# An antibody Fv against an NlpC/P60 domain-containing protein

The target is an NlpC/P60 domain-containing protein, possibly a single domain of it, and the binder is a 223-residue antibody Fv. All structures and binding effects described here are computed, and none has been measured.

Target sequence: MDSGRSPGDHARGAARQGAYAGGAEAEAGAGVREPGGGADRVTERLPAEFWATPYVGRRYPGSRSVAERPGLAEGANCQLFAYAVLAHFGLHVPAWRSSDLWADTERSVRVRTPEPLDLALFNRADDAWGAHVGVVAGEGLVLHLCAEVGRPAVWPPGAFAARERYRTLLGHKRLRAS

Starting design: VH: QVQLQHSGGGLEQPGGSLRISCAASGFDFDDTFMSWVRQAPGKGLQWVSTITPDGSFAHYADSVRGRFTVSRDTSKNMVYLQMNSLRVEDTALYYCVKELAVFDFWGQGTLVTVSS VL: DIQMTQSPATLSVSPGETVTLSCRASQSIAFALAWYRHKAGQAPMILVSGARILESGAPARFSGSGYGTEFTLTITSLQSEDFAVYYCLQQFGLADTFGQGTKVEVK

Modelled complex:
């Protein structure tokens, strides 16, 4: 897990995959087709190159590696990936760490009811420092890139809750329209 | 250039144990997932196990969970697969595989044979 | 686990032909699919990732297509090295799953 340049999360370039089984929640998340879910079906409209993005913890927003080689071709941490997904849909997120994202009130707003393209924040506790960031993909599902899996995944809430690293959902952030 | 050098294959009896190894070079091992994939004689490819870059998580196919243990040693750029309680159906060519989102480079494999 | 089914099991074709191989997932895997060519006596080689992205080093005659549950690999103008077994792989779930393979053999 990783929140970009937070000292604790920055030092951690890897994650865990043992608790998230490819069980029913992953299968349900991956296989759900809903009527009227066009643009709100983030995964359906996301270009194929996003799905080949490897997890690379040192490639967080604002890192030297990203400044030198922008984009996802060299891999991403959770935030760089999430922000790139939003950018694809026209929503531009500054190179924030998770704590800056959570604290911001100028370009984003905390929302109680998540909608597609909102950002979801998870951590071990109610602490935005080092929080994991994913993209709401609809139907309660979250698209994310984590060190535990090493490639993009779509998880239901139960998969996050089952892991100590993600057991606390801090909440959701919605980017204001430009 | 990426290199994955296998060692440690051989013959064992059912119920026995064997450890196979893979030495990695030519890429950033500390940032890379490593996987084992096997192919039994006359059969297709089967994923066996994956280990995270820092070794904090390991995942296993159902057929080997509880019997096989994947590990890595970052200081030596080594990946290991400890195979316990071997069965005849574990007979296969075992590939060490570099993984950055996909299996992008494969070693030549090492043969493990389990027979009475 | 997500099941991957390839068809046909075997394809007998002549050099220079264009062929299309199919792979079906038991549930949606979005674009999380890769294609591999496995020639006898050699390690598997990645051809396509993300369902549609031709990998570095893969010949331009290969192309991938699909999303969700239905995927194809097209090989235009088959070369001698293309007579091999082809595997699709899903890496959407925690358990990675290969299809059973399609053998492409000379007619």
């Amino acid at each position: 897990m990783d929140s970009g340049r937070s000292p604790g999360d920055h030092a951690r370039g890897a994650a865990r995959q043992g608790a998230y089984a490819g069980g029913a929640e992953a299968e349900a998340g991956a296989g759900v087709r809903e009527p009227g879910g066009g643009a709100d079906r983030v995964t359906e409209r996301l270009p194929a190159e996003f799905w080949a993005t490897p997890y690379v913890g040192r490639r967080y927003p604002g890192s030297r590696s990203v400044a030198e080689r922008p984009g996802l071709a060299e891999g991403a941490n959770c935030q760089l990936f999430a922000y790139a997904v939003l950018a694809h849909f026209g929503l531009h997120v500054p190179a924030w760490r998770s704590s800056d994202l959570w604290a911001d009130t100028e370009r984003s707003v905390r929302v109680r009811t998540p909608e597609p393209l909102d950002l979801a924040l998870f951590n071990r506790a109610d602490d935005a420092w080092g929080a994991h960031v994913g993209v709401v993909a609809g139907e309660g599902l979250v698209l994310h890139l984590c060190a535990e899996v090493g490639r993009p995944a779509v998880w239901p809430p139960g998969a996050f809750a089952a892991r100590e690293r993600y057991r606390t959902l801090l909440g959701h952030k919605r980017l204001r329209a430009s | 250039q990426v290199q994955l050098q296998h060692s440690g294959g051989g013959l064992e009896q059912p119920g026995g144990s064997l450890r196979i190894s893979c030495a990695a070079s030519g890429f950033d091992f500390d940032d890379t997932f490593m996987s084992w994939v096997r192919q039994a004689p006359g059969k297709g490819l089967q994923w066996v196990s994956t280990i995270t870059p820092d070794g904090s998580f390991a995942h296993y196919a159902d057929s080997v969970r509880g019997r096989f243990t994947v590990s890595r040693d970052t200081s030596k750029n080594m990946v290991y697969l400890q195979m316990n309680s071997l069965r005849v159906e574990d007979t296969a060519l075992y590939y060490c595989v570099k993984e950055l989102a996909v299996f992008d480079f494969w070693g030549q494999g090492t043969l493990v044979t389990v027979s009475s | 686990d997500i099941q991957m089914t390839q068809s046909p099991a075997t394809l007998s074709v002549s050099p220079g032909e264009t062929v299309t191989l199919s792979c079906r997932a038991s549930q949606s895997i979005a674009f999380a699919l890769a294609w591999y060519r496995h020639k006898a006596g050699q390690a598997p080689m990645i051809l396509v990732s993300g369902a549609r992205i031709l990998e570095s080093g893969a010949p331009a005659r290969f192309s991938g297509s699909g999303y969700g549950t239905e995927f194809t690999l097209t090989i235009t103008s088959l070369q001698s090295e293309d007579f091999a077994v082809y595997y699709c792989l899903q890496q959407f779930g925690l358990a990675d799953t290969f299809g059973q393979g399609t053998k492409v053999e000379v007619k």

Numbering runs sequentially along each chain and follows no antibody scheme. Binder residues are marked heavy or light, and all others belong to the target.

The starting Fv spreads over target helices, loops and a strand. Light Ala30, light Phe31 and light Phe92 gather around Trp51, with light Arg52, light Ile53 and light Tyr67 along the neighboring helical surface. Heavy Phe33, heavy Thr52 and heavy Phe57 cover the loop from Glu148 to Gly150, while heavy Leu100 and heavy Ala101 rest on Pro54. Arg151 forms salt bridges with heavy Glu99 and light Asp96, as Arg58 does with heavy Asp31.

Each mutant is built from and compared with the reference, the best design so far, which is initially the starting design.

## 1. CDR-H1 and CDR-L1

Heavy Phe33Leu + light Ser28Gly underperforms the reference in silico. Heavy Phe33 lies against Val149 and Gly150, whereas leucine reaches only Gly150. Light position 28 makes no lasting contact in either form. The Fv shifts, gaining contacts at Ala147 and Glu148 but losing others at Pro54, Ala48 and Glu49. A flat ring may fit this loop better than a branched chain, although the added flexibility of glycine could also matter.

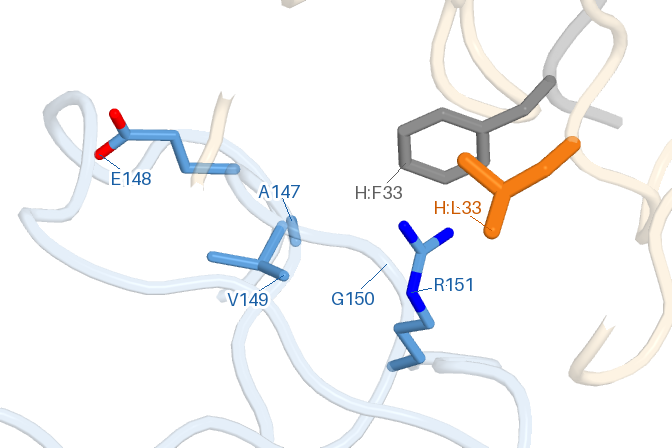
Heavy Phe33Leu beside target residues Ala147 to Arg151, with the old side chain gray, the new one orange and the target blue. Throughout, dashed lines are the polar contacts of just the one model drawn; the discussion ignores those that don't recur across predictions.

## 2. CDR-H2 and CDR-L1

Heavy Phe57Asn + light Phe31Val is a far poorer predicted binder. In the reference, heavy Phe57 leans on Arg16 and Glu148, and light Phe31 covers Pro47, Ala48 and Trp51. The mutant cannot be placed reliably, so its contacts are unknown. Aromatic surface disappears from both chains at once, and neither edit can be singled out.

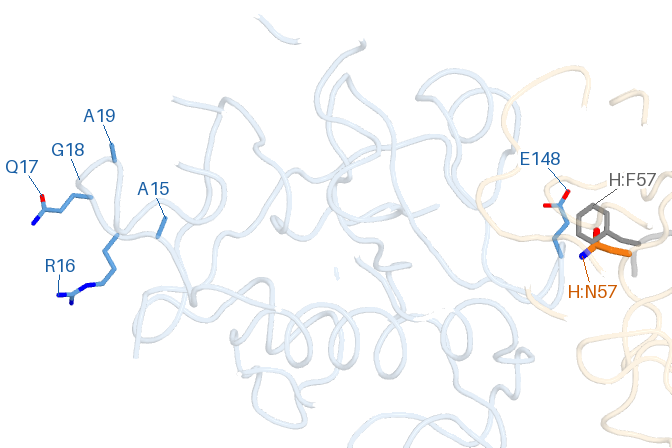
Heavy Phe57Asn with target residues Ala15 to Ala19 and Glu148.

## 3. CDR-H1 and CDR-L2

Heavy Asp31Tyr + light Ile53Tyr underperforms by a wide margin in silico and yields no dependable model of the complex. The heavy edit removes the charge that pairs with Arg58. The light edit puts a large ring where isoleucine fits against Ala48 and Glu49. Lost attraction and crowding at the helix are both plausible causes.

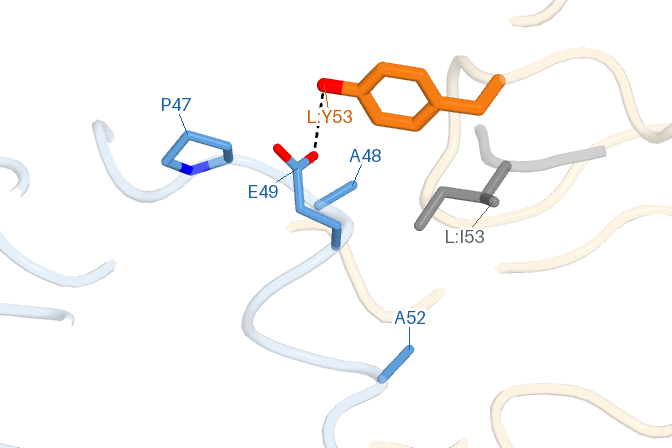
Light Ile53Tyr with target residues Pro47, Ala48, Glu49 and Ala52.

## 4. CDR-H2 and CDR-L3

With heavy Asp54Val + light Phe92Arg, predicted binding is much poorer, and the Fv finds no convincing placement. Heavy Asp54 has no persistent target contact, but light Phe92 sits against Trp51 and Val154. The likelier problem is arginine, which brings a charge to this nonpolar patch and lies in the same region as Arg151.

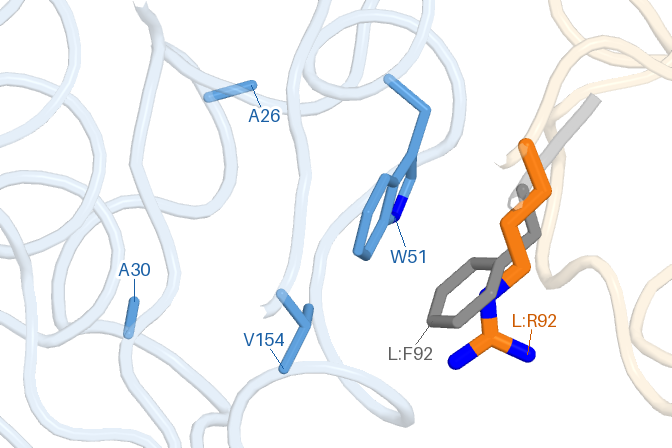
Light Phe92Arg with target residues Ala26, Ala30, Trp51 and Val154.

## 5. CDR-L1 and CDR-L2

Light Ser28Phe + light Ile53Phe also falls far below the reference in silico, with its binding geometry left uncertain. Light Ser28 has no regular partner on the target, while light Ile53 meets Ala48 and Glu49. Together with mutant 3, this suggests that an aromatic ring suits light position 53 poorly, though each ring comes with a second edit.

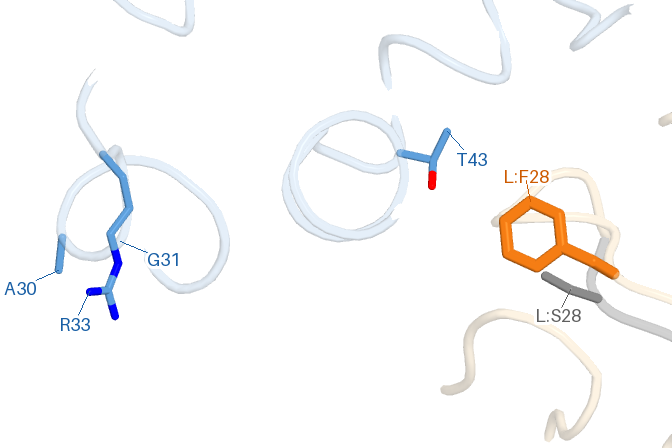
Light Ser28Phe with target residues Ala30, Gly31, Arg33 and Thr43.

## 6. The light framework and CDR-L2

Light Ser49Thr + light Ile53Val is a poorer predicted binder. Threonine only grazes Ala52, as serine does, and valine keeps the contacts of isoleucine with Ala48 and Glu49. The Fv moves, but these contacts do not explain the decline.

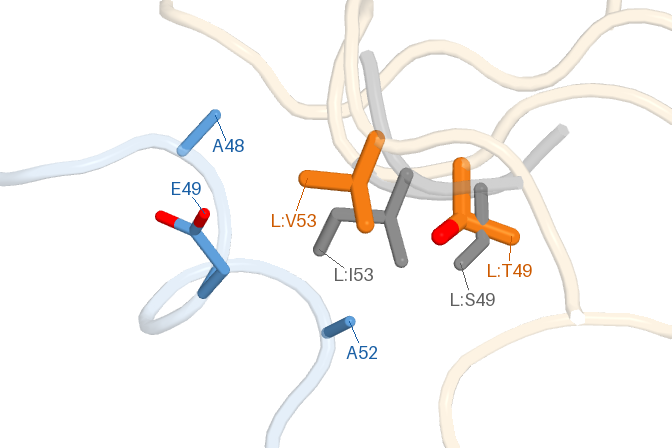
Light Ser49Thr and light Ile53Val with target residues Ala48, Glu49 and Ala52.

## 7. CDR-H1 and CDR-L3

Heavy Asp31Glu + light Leu94Glu underperforms in silico. Despite keeping its charge, heavy position 31 loses the salt bridge to Arg58 as the Fv shifts. Light Leu94 lies along Tyr20, Ala21 and Gly22, whereas glutamate merely brushes Ala15, Arg16 and Gln17. Either loss could be responsible, since a salt bridge depends on geometry and a carboxylate is a poor substitute for nonpolar surface.

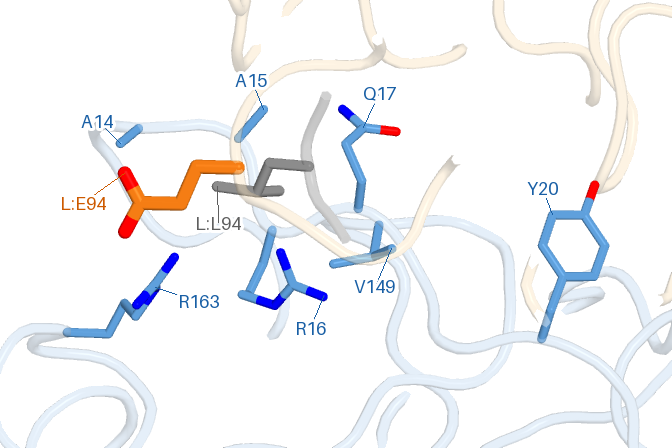
Light Leu94Glu with target residues Ala14 to Gln17, Tyr20, Val149 and Arg163.

## 8. CDR-H1 and CDR-H3

Heavy Phe33His + heavy Glu99Asn outperforms the reference in silico and replaces it. In a shifted pose, histidine keeps the packing of phenylalanine on Val149 and adds hydrogen bonds to the backbone of Ala147 and Glu148. Heavy Asn99 gives up the salt bridge to Arg151 and finds no stable partner.

A ring that can also hydrogen bond plausibly suits a loop with exposed backbone. Removing a partly buried charge might help too, so the gain belongs to the pair.

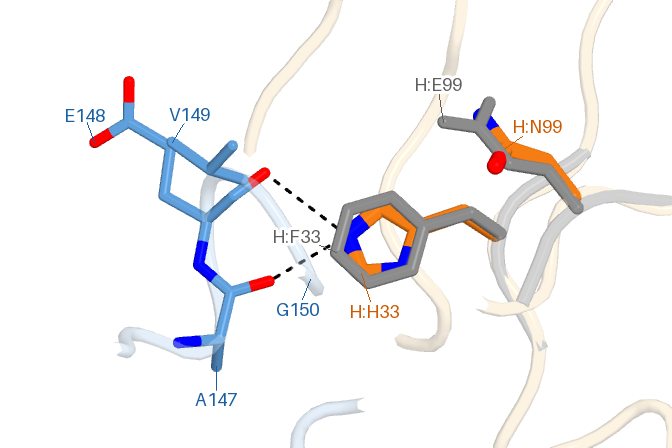
Heavy Phe33His and heavy Glu99Asn with target residues Ala147 to Gly150.

## 9. CDR-H1 and CDR-L3

Heavy Asp28Tyr + light Gln91Leu is a better predicted binder, and both edits are carried forward. Heavy position 28 has no sustained target contact before or after. Light Leu91 packs against Arg151 and hydrogen bonds to it through its own backbone, just as glutamine does. Leucine may better suit the aliphatic stem of arginine, but the pose shifts and the contacts leave the cause open.

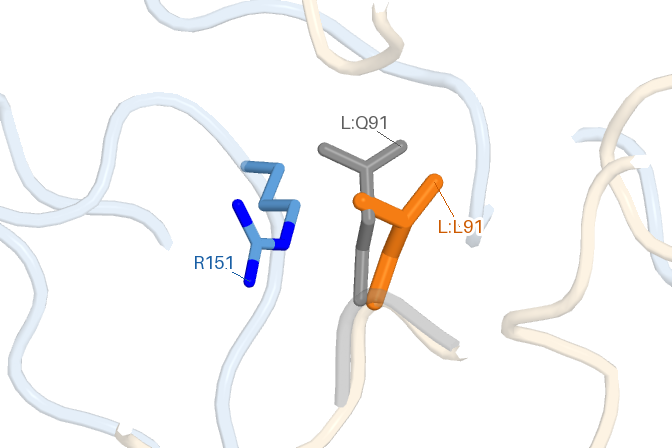
Light Gln91Leu with target Arg151.

## 10. CDR-H1 and CDR-L3

Heavy His33Asn + light Leu94Trp underperforms the reference in silico. Heavy His33 bonds to the Ala147 backbone and covers Val149 and Gly150, while asparagine only skims Gly150. Light Leu94 has no steady partner in this reference, and tryptophan reaches Val149 as the Fv moves. With mutant 1, the result suggests that heavy position 33 benefits from a ring, for which polarity alone is no substitute.

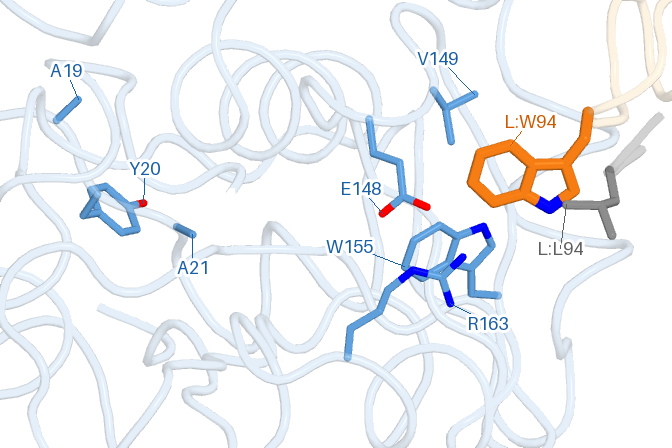
Light Leu94Trp with target residues Ala19 to Ala21, Glu148, Val149, Trp155 and Arg163.

## 11. CDR-H2 and CDR-L2

Heavy Thr52Ser + light Arg52Ser performs about as well as the reference in silico, and neither edit is kept. Heavy Thr52 packs on Glu148, whereas serine makes only a glancing contact with Ala147. Light position 52 scarcely meets Ala48 in either form. The pose shifts, and heavy His33 loses Gly150 while light Phe31 loses Pro47. These contacts appear dispensable here, unless opposing effects cancel.

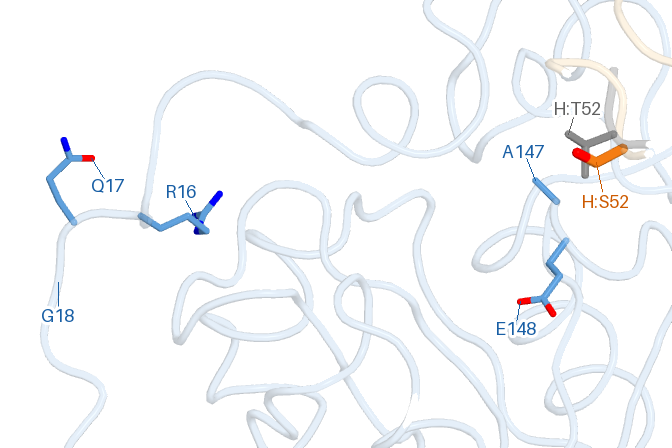
Heavy Thr52Ser with target residues Arg16 to Gly18, Ala147 and Glu148.

## 12. CDR-L1

Light Ile29Val + light Phe31Gly outperforms in silico and becomes the reference. Light position 29 has no regular target contact either way. Light Phe31 covers Pro47, Ala48 and Trp51, while glycine hardly reaches the latter two.

The compensation appears nearby as the Fv resettles. Light Ala32 now packs on Trp51, and light Tyr67 meets Leu46, moving its hydrogen bond from the backbone of Glu44 to that of Leu46. Heavy His33 loses Gly150. Removing the side chain may let the light chain seat more closely, which the valine of mutant 2 might not allow. Light Val29 could also help reshape the loop.

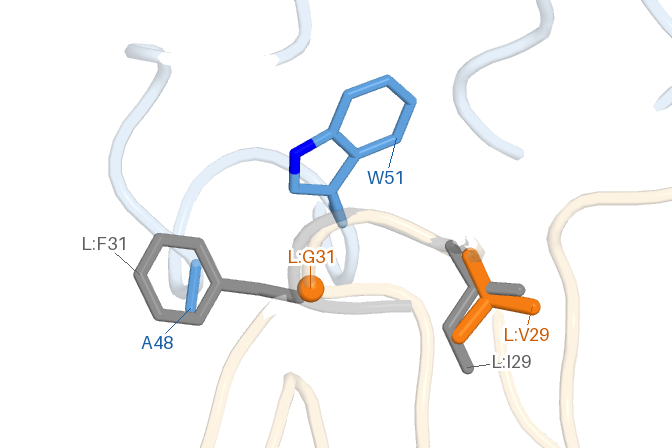
Light Phe31Gly and light Ile29Val with target residues Ala48 and Trp51.

## 13. CDR-H2 and CDR-L3

Heavy Gly55Leu + light Phe92Glu is a much poorer predicted binder. Heavy position 55 still has no consistent target contact. At light position 92, packing against Pro35, Trp51 and Val154 gives way to a hydrogen bond with the Val154 backbone.

The shifted Fv picks up contacts at Thr43, Ala48 and Ala52, but light Ala32 leaves Trp51, light Tyr67 loses its bond to Leu46, and light Arg52 loses the salt bridge to Glu49 that it has in this reference. With mutant 4, this suggests that the nonpolar patch disfavors charge of either sign.

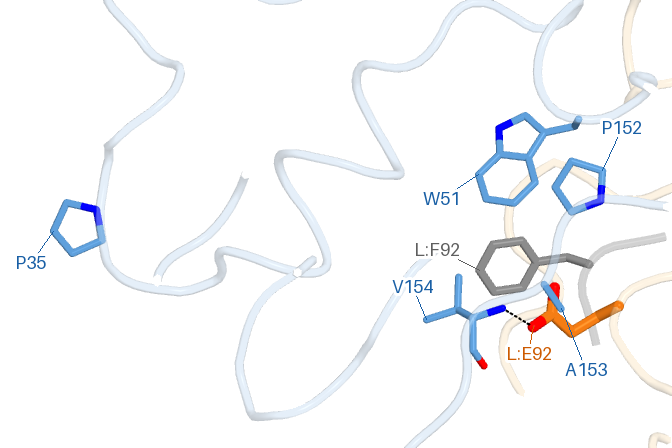
Light Phe92Glu with target residues Pro35, Trp51 and Pro152 to Val154.

## 14. CDR-H2 and CDR-H3

Heavy Phe57His + heavy Ala101Tyr underperforms in silico. Histidine preserves the packing on Glu148, but heavy Tyr101 rests on Ala52 where alanine rests on Pro54. The light chain loses the same contacts with Trp51, Leu46 and Glu49 as in mutant 13, and light Tyr67 returns to the Glu44 backbone. A bulky residue in CDR-H3 may lever the Fv out of position, although histidine could contribute.

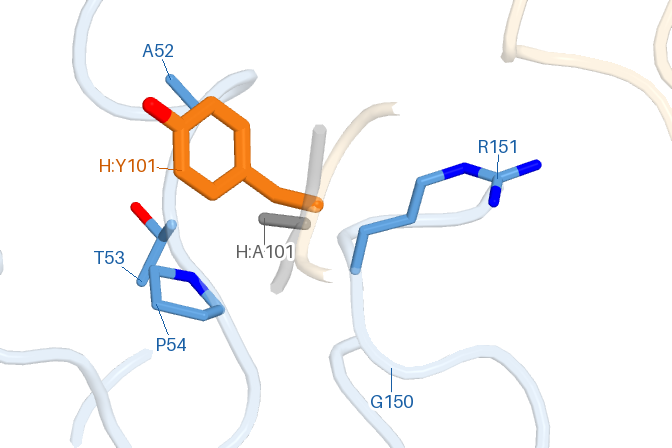
Heavy Ala101Tyr with target residues Ala52 to Pro54, Gly150 and Arg151.

## 15. CDR-H2 and CDR-L1

For heavy Phe57His + light Gly31Pro, predicted binding is far poorer. Histidine again stays on Glu148. Proline packs more fully than glycine against Ala48 and Trp51, yet light Ala32 comes off Trp51 and light Tyr67 moves from Leu46 to Glu44. Mutant 14 shares the histidine and declines less, which points toward the bulk or rigid backbone of proline as an additional cost.

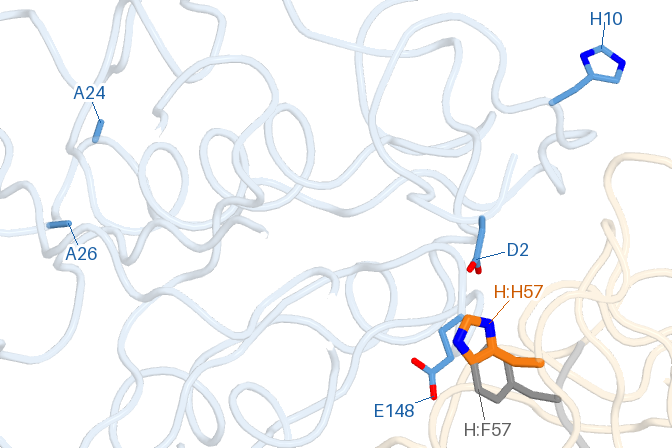
Heavy Phe57His with target residues Asp2, His10, Ala24, Ala26 and Glu148.

## 16. CDR-L1 and CDR-L2

Light Ala32Gln + light Gly50Asp underperforms heavily in silico. Glutamine keeps the contact of alanine with Trp51 and adds a hydrogen bond to the Pro152 backbone. Light Gly50 only skirts Ala48, Glu49 and Ala52, whereas aspartate presses on Trp51 and Ala52. The Fv adopts a different pose, perhaps because the larger side chains prevent a close approach or because aspartate is repelled by Glu49.

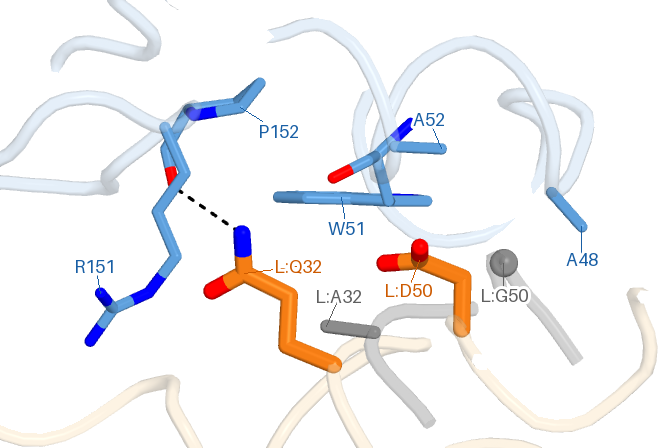
Light Gly50Asp and light Ala32Gln with target residues Ala48, Trp51, Ala52, Arg151 and Pro152.

## 17. CDR-L1

Light Gln27Tyr + light Ala32Tyr is a far poorer predicted binder. Light position 27 trades a faint contact with Glu34 for one with Arg33. Light Tyr32 extends beyond Trp51 to Arg151 and Pro152, bonding to the backbone of the latter. Meanwhile the Fv shifts, light Tyr67 releases Leu46, and the salt bridge from light Arg52 to Glu49 breaks. As in mutant 16, a larger light residue 32 seems to gain local contacts at the expense of overall fit.

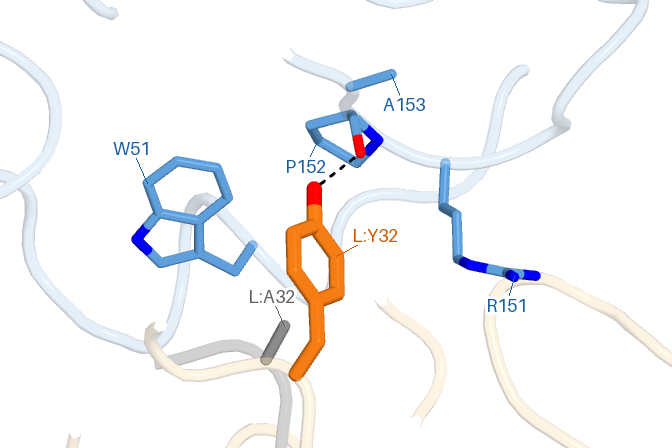
Light Ala32Tyr with target residues Trp51 and Arg151 to Ala153.

## The resulting design

Mutant 12 is the best design overall: VH: QVQLQHSGGGLEQPGGSLRISCAASGFYFDDTHMSWVRQAPGKGLQWVSTITPDGSFAHYADSVRGRFTVSRDTSKNMVYLQMNSLRVEDTALYYCVKNLAVFDFWGQGTLVTVSS VL: DIQMTQSPATLSVSPGETVTLSCRASQSVAGALAWYRHKAGQAPMILVSGARILESGAPARFSGSGYGTEFTLTITSLQSEDFAVYYCLQLFGLADTFGQGTKVEVK

It carries heavy Asp28Tyr + Phe33His + Glu99Asn and light Ile29Val + Phe31Gly + Gln91Leu. It is a far better predicted binder than the starting design, and its interface is modelled with confidence.

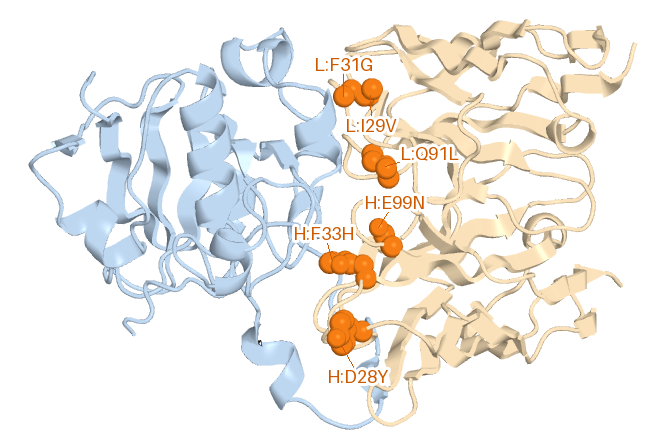
The whole final complex, with the target pale blue, the binder pale orange and the side chains that differ from the start as orange spheres.

## What the target wants

The predictions favor a close fit around Trp51, with small residues at light positions 30, 32 and 50 and glycine at light position 31. Light Phe92 supplies an aromatic face for Pro35, Trp51 and Val154. Framework residue light Tyr67 packs along Glu44, Leu46, Ala48 and Trp51, and hydrogen bonds to Trp51 and the backbone of Thr43 and Leu46. Beside Glu49, the favored design has the mid-sized light Ile53 and the positive light Arg52, though the arginine appears replaceable in an earlier pose.

On the loop from Ala147 to Arg151, the models favor a hydrogen-bonding ring at heavy position 33, phenylalanine at heavy position 57, and light Leu91 with light Asp96 around Arg151. Heavy Leu100 and the small heavy Ala101 cover Pro54. Further contacts, including heavy Arg65 with Glu25 and the light N-terminus with Glu34, remain untested by edits.

The predictions disfavor charge at light position 92, rings at light position 53, proline at light position 31, and bulk at light positions 32 and 50 or heavy position 101. These preferences are inferred from paired edits. Across them, a new contact tends not to pay when it displaces the light chain from Trp51 and Leu46.